Substitutions in a minibinder against a bacterial CoA-binding domain-containing protein

Target sequence: MLDDAAIADVLRRARRIAVVGASSRPFRPSHGVMATLLRHGYEVVPVSPRETEVLGRRCYPDLAAAVAAEGPMDIVDVFRNAEACPAHAREAVAVGAGCLWLQLGIVSWEAARIASEAGMPVVMDRCTSIELGRLRPGRWGG

Starting binder sequence: SEAEEKRAIAMIKDAYDDGVNEEHIRELARVFKEEGLDALNKKIDEIEERIQGLGRNYELSYEQIDEIVKEILAQ

All structures here are computed, and each change in binding is a prediction of how well that variant's interface forms, not a measurement.

1. R7W and M11L both change the binder's first helix, where R7 hydrogen bonds to the backbone of target P49 and M11 packs against target P49 and R50. Computed binding goes down sharply, and no reliable complex emerges. Tryptophan lacks arginine's long, flexible reach and leucine is more branched than methionine, so either could spoil the fit. The starting design remains the parent sequence.

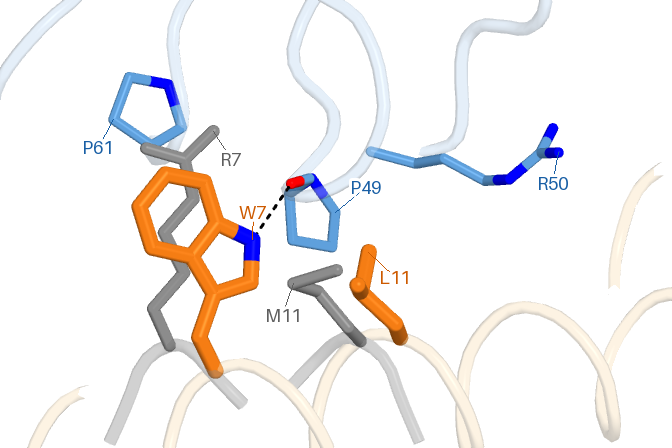
R7W and M11L near target P49, R50 and P61, with old side chains in gray, new ones in orange and target residues in blue. In every panel, a dashed line is a polar contact in that particular model; the description keeps to bonds found in a majority of the models.

2. H24Q in helix 2 and I65V in helix 4 replace residues that make no lasting contact with the target. This design is a better predicted binder and becomes the parent sequence. Neither new residue touches the target, but binder R56 gains a salt bridge to target E83, and binder Y58 a hydrogen bond to target N81. The effect may be indirect, through how the binder's loop settles.

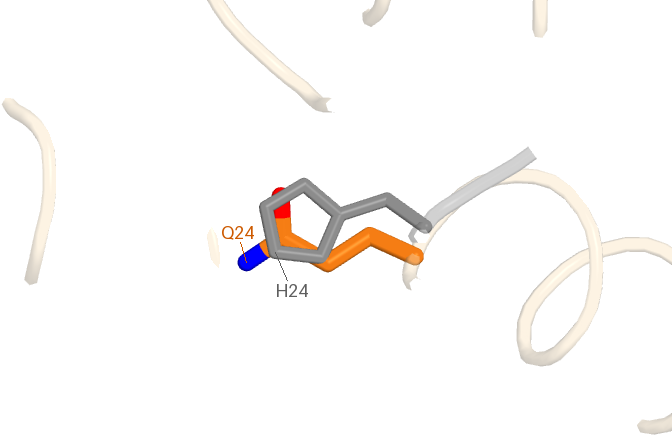
H24Q, with no target residue close enough to draw.

3. Q52T and Y58F lie in the loop after helix 3. Q52 grazes target F27, while Y58 hydrogen bonds to target N81. The result is a large predicted loss. T52 has no stable contact, and F58, lacking the hydroxyl, only brushes N81. Binder D17 also stops packing on N81, and binder E49 loses a salt bridge to target R25. These scattered changes don't identify a single cause.

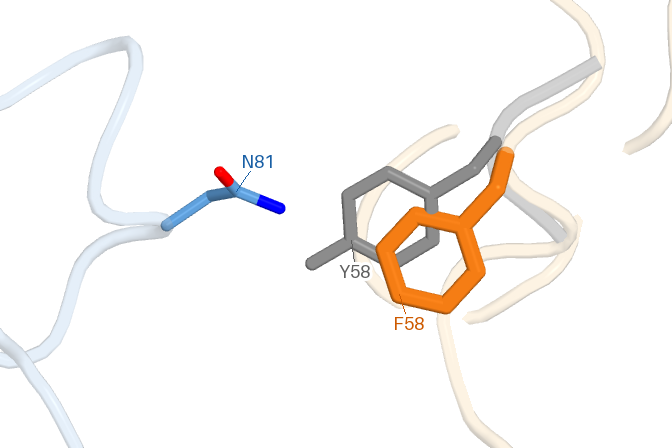
Y58F beside target N81.

4. R7N and D14E sit in helix 1. R7 hydrogen bonds to and packs on target P49, and D14 forms salt bridges with target R28 and R50. The pair is computed to be unfavorable. N7 makes only glancing contact with target P49 and P61, while the longer E14 switches partners, packing on P49 and pairing with target R80. Asparagine may be too short to hold the P49 backbone, though this design alone cannot separate the substitutions.

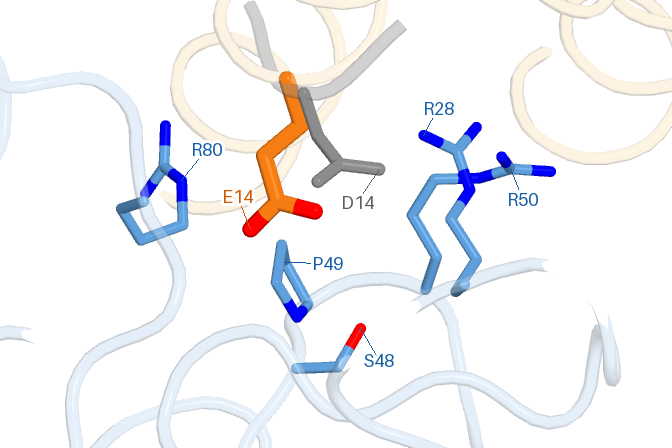
D14E among target R28, S48, P49, R50 and R80.

5. E48L and R56L each replace a charge with leucine. In helix 3, E48 forms salt bridges with target R25, R28 and R50, while loop residue R56 hydrogen bonds to target N81 and pairs with target E83. This is a much poorer predicted binder, with no dependable placement on the target. Leucine can supply neither salt bridges nor side-chain hydrogen bonds, which probably matters on such a polar surface.

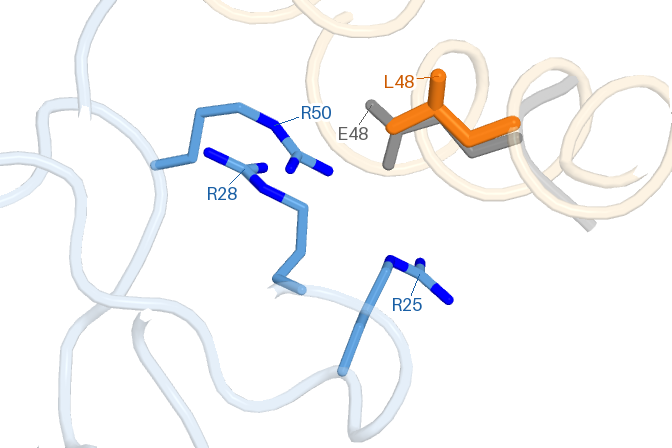
E48L next to target R25, R28 and R50.

6. N41W and E49W put tryptophans into helix 3. N41 hydrogen bonds to target R50, including its backbone, and E49 pairs with target R25. Computed binding goes far down, leaving the binder's position uncertain. The large rings may crowd the arginines as well as removing their polar partners.

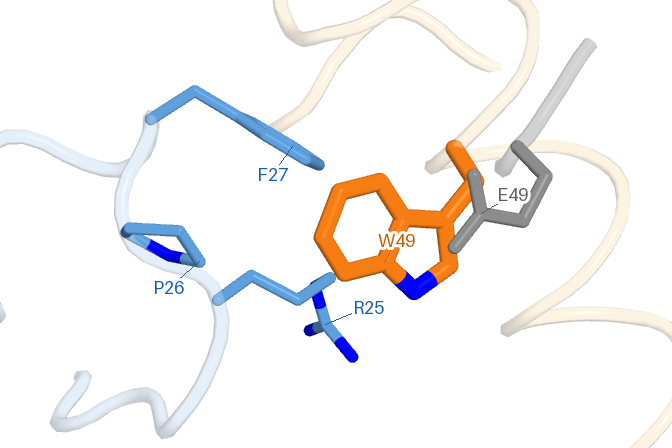
E49W near target R25, P26 and F27.

7. M11L is now paired with S61N, in the loop before helix 4. M11 rests against target P49 and R50, and S61 only skims target E83. The predicted loss is large, and no trustworthy complex forms. Since design 1 also carries M11L, the fit may depend on methionine's flexible, unbranched chain, although leucine never appears alone.

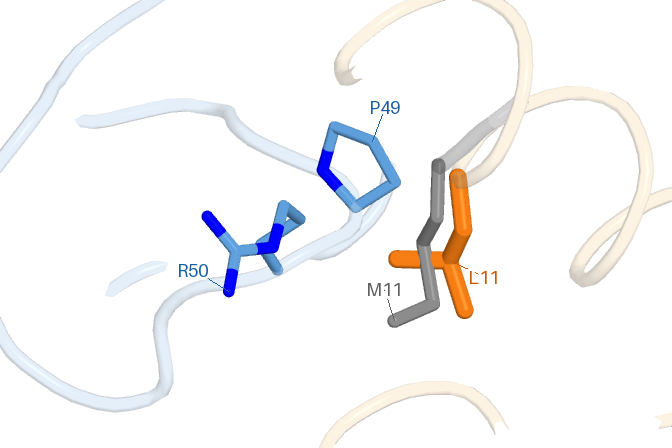
M11L against target P49 and R50.

8. D45L and E48N neutralize acids on neighboring turns of helix 3. D45 pairs with target R25 and R50, and E48 with those same arginines and target R28. The combination is computed to be strongly unfavorable, with no well-defined binding position. The likely problem is that the arginine cluster loses much of the negative charge facing it.

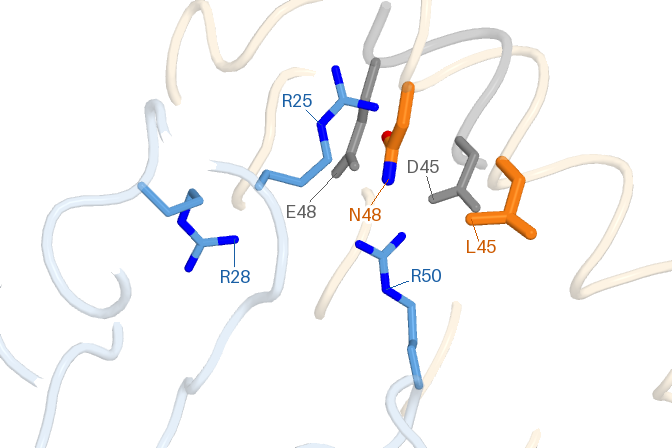
D45L and E48N facing target R25, R28 and R50.

9. M11E adds an acid where methionine packs on target P49 and R50, and E48S removes the acid that pairs with target R25, R28 and R50. Computed binding goes down steeply. The binder docks differently, with E11 forming salt bridges to R25 and R50 and S48 just reaching target F27. An acid at 11 apparently cannot make up for the original packing and charge pairing.

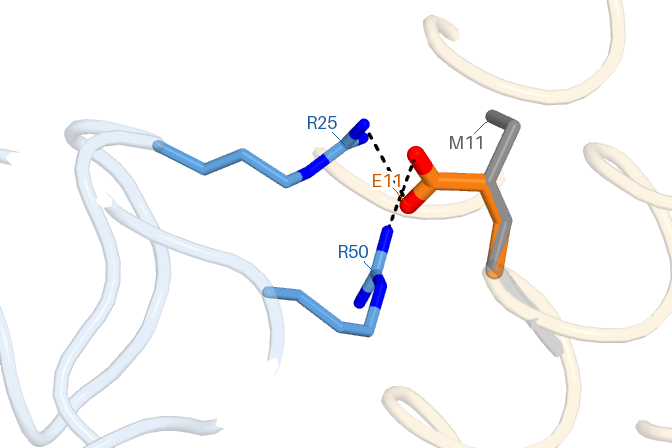
M11E with target R25 and R50, showing the old binder laid onto the new pose.

10. D17Y replaces a helix 1 acid that pairs with target R80 and packs on target N81. E48D shortens the acid facing target R25, R28 and R50. The design is a far poorer predicted binder and has no convincing docked structure. Aspartate keeps the charge at 48, so reach may matter there too, but losing D17's salt bridge could also explain the result.

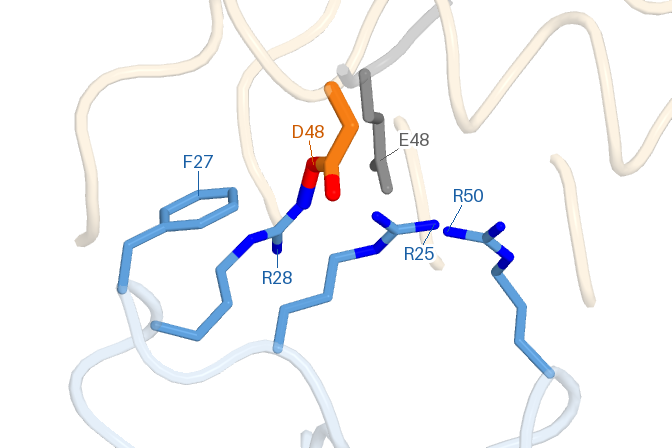
E48D near target R25, F27, R28 and R50.

11. D14E returns alongside D66E in helix 4. D14 pairs with target R28 and R50, whereas D66 has no regular target partner. The outcome is a predicted gain, and both substitutions enter the parent sequence. E14 again packs on target P49 and pairs with target R80, while E66 stays out of contact. Binder R7 adds packing on target P61, and the backbone of binder N41 gains a hydrogen bond to R50. As in design 4, binder D18 stops packing on R28 and binder E49 loses target R25. The similar contacts of E14 in both designs suggest that R7N drove the earlier loss, though D66E may contribute to this gain.

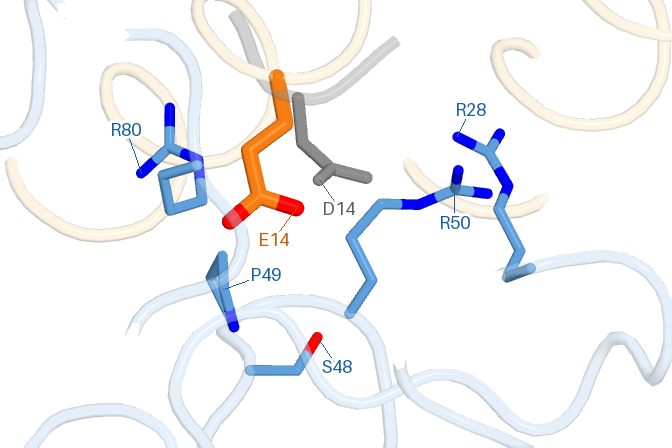
D14E surrounded by target R28, S48, P49, R50 and R80.

12. R7N and Y62T shorten side chains in helices 1 and 4. R7 holds the backbone of target P49 and packs on P49 and P61. Y62 lies against target E83 and A84, with its own backbone hydrogen bonded to E83. The predicted loss is severe, and the complex is too uncertain to read contacts from. Plausibly, neither smaller residue can cover the surface its predecessor does.

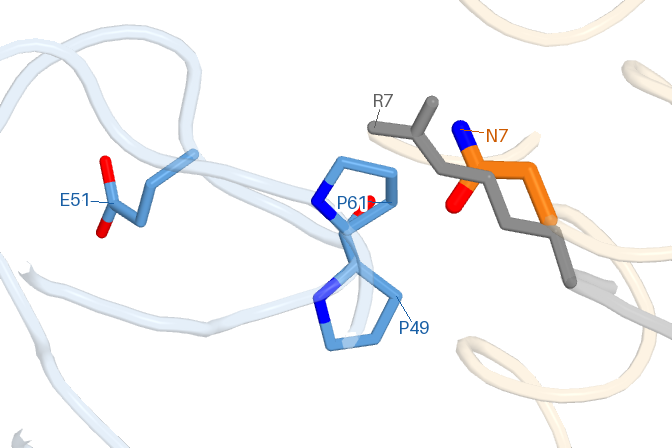
R7N near target P49, E51 and P61.

13. E2S changes a residue at the start of helix 1 with no persistent target contact, and Y58E replaces the loop tyrosine that hydrogen bonds to target N81. Computed binding goes up, making this the parent sequence. Neither S2 nor E58 settles against the target, so the contacts don't explain the gain. The Y58 hydrogen bond appears dispensable, making its absence a weak explanation for design 3.

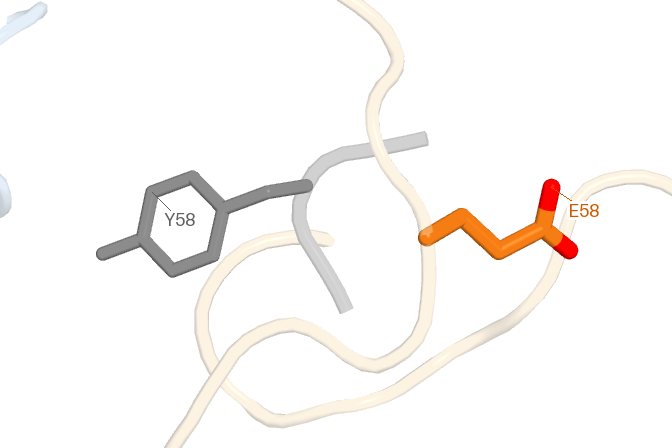
Y58E, with the old binder laid onto the new pose and no target residue close enough to draw.

14. E48A trims away the acid that pairs with target R25, R28 and R50, and S61Y enlarges a loop residue in faint contact with target E83. Together they are computed to be highly unfavorable. Neither new residue engages the target, and binder R56 loses its hydrogen bond to target N81. The missing salt bridges at 48 are the likeliest cause, given the other designs that change it.

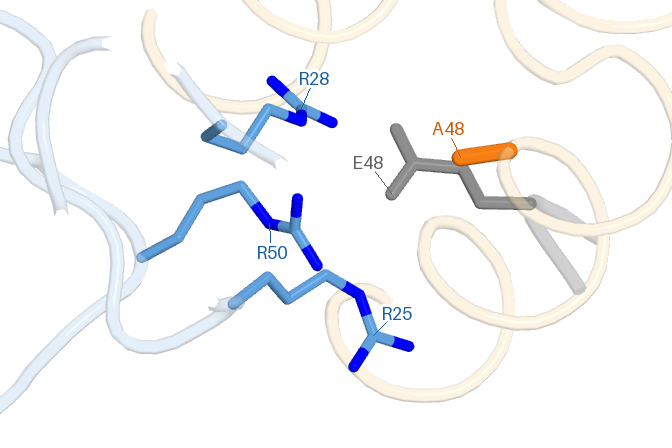
E48A opposite target R25, R28 and R50.

15. D18E lengthens a helix 1 acid paired with target R28. Y62T replaces the tyrosine that hydrogen bonds to target R80 and E83 and packs on E83 and A84. Computed binding goes down a long way. E18 leaves R28 and merely grazes target N81, and T62 makes no lasting contact. N81 gains a hydrogen bond from the backbone of binder D17 but loses one from binder R56. Together with design 12, this suggests that the aromatic ring at 62 matters, though the lost R28 salt bridge may contribute.

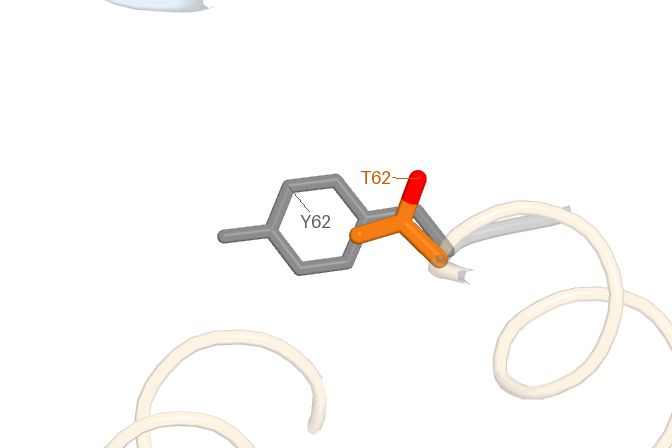
Y62T, with the old binder laid onto the new pose.

16. E48L and R56L, the pair from design 5, are applied to the current parent sequence. E48 still pairs with target R25, R28 and R50, and R56 contacts target N81 and E83. The result is a much poorer predicted binder. L48 only brushes R25 and R50, and L56 has no consistent partner. Binder D17 gains a hydrogen bond to N81, while the backbone of binder N41 loses its bond to R50. The intervening substitutions apparently cannot compensate for the missing charges.

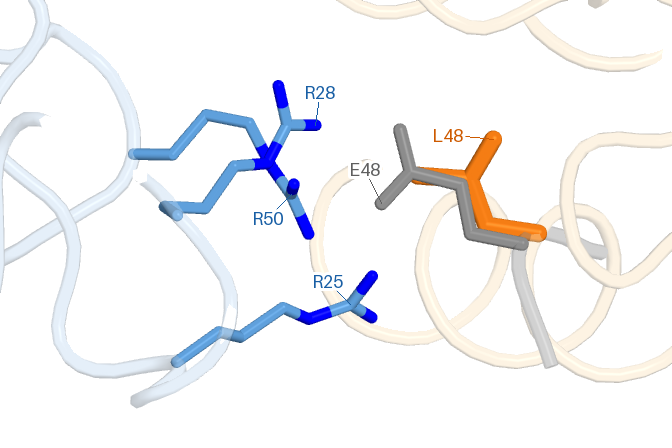
E48L beside target R25, R28 and R50.

The best sequence is design 13, which carries E2S, D14E, H24Q, Y58E, I65V and D66E. It is a far better predicted binder than the starting design, and its interface is modelled with confidence.

Final sequence: SSAEEKRAIAMIKEAYDDGVNEEQIRELARVFKEEGLDALNKKIDEIEERIQGLGRNEELSYEQVEEIVKEILAQ

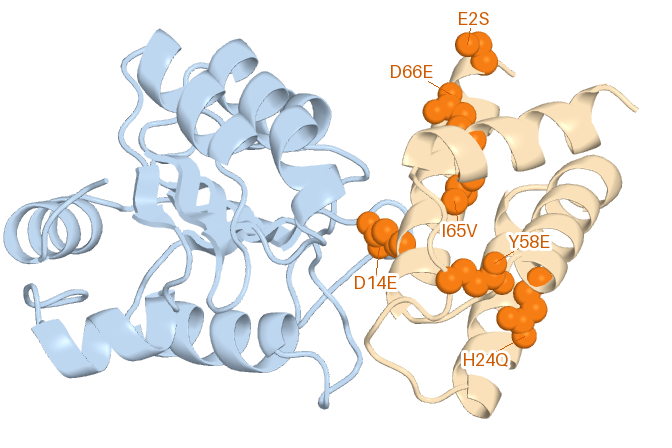
The whole final complex, with the target in pale blue, the binder in pale orange and side chains that differ from the start as orange spheres.

For this target, the predictions favor a binder that presents acids to its arginine-rich loops. Binder E48 is best supported: it reaches target R25, R28 and R50, and every design replacing it, even with aspartate, shows a large predicted loss. Binder D45 adds charge against R25 and R50, D18 pairs with R28, and E14 and D17 pair with target R80.

Around those charges, the predictions favor long, flexible side chains at binder R7 and M11, which pack with A10 against target P49. Target R50 is held by hydrogen bonds from binder N41 and packing from I44. Toward target N81, E83 and A84, the preferred partners are a positive side chain at binder position 56 and tyrosine at 62.

The changes to avoid are neutralizing or shortening the acid at 48, replacing polar contacts with leucine or tryptophan, and shrinking R7 or Y62. Binder positions 2, 24, 58, 65 and 66 make no steady target contact in the final complex and appear to leave more room for change. Because every design changes two residues at once, each of these preferences is an inference.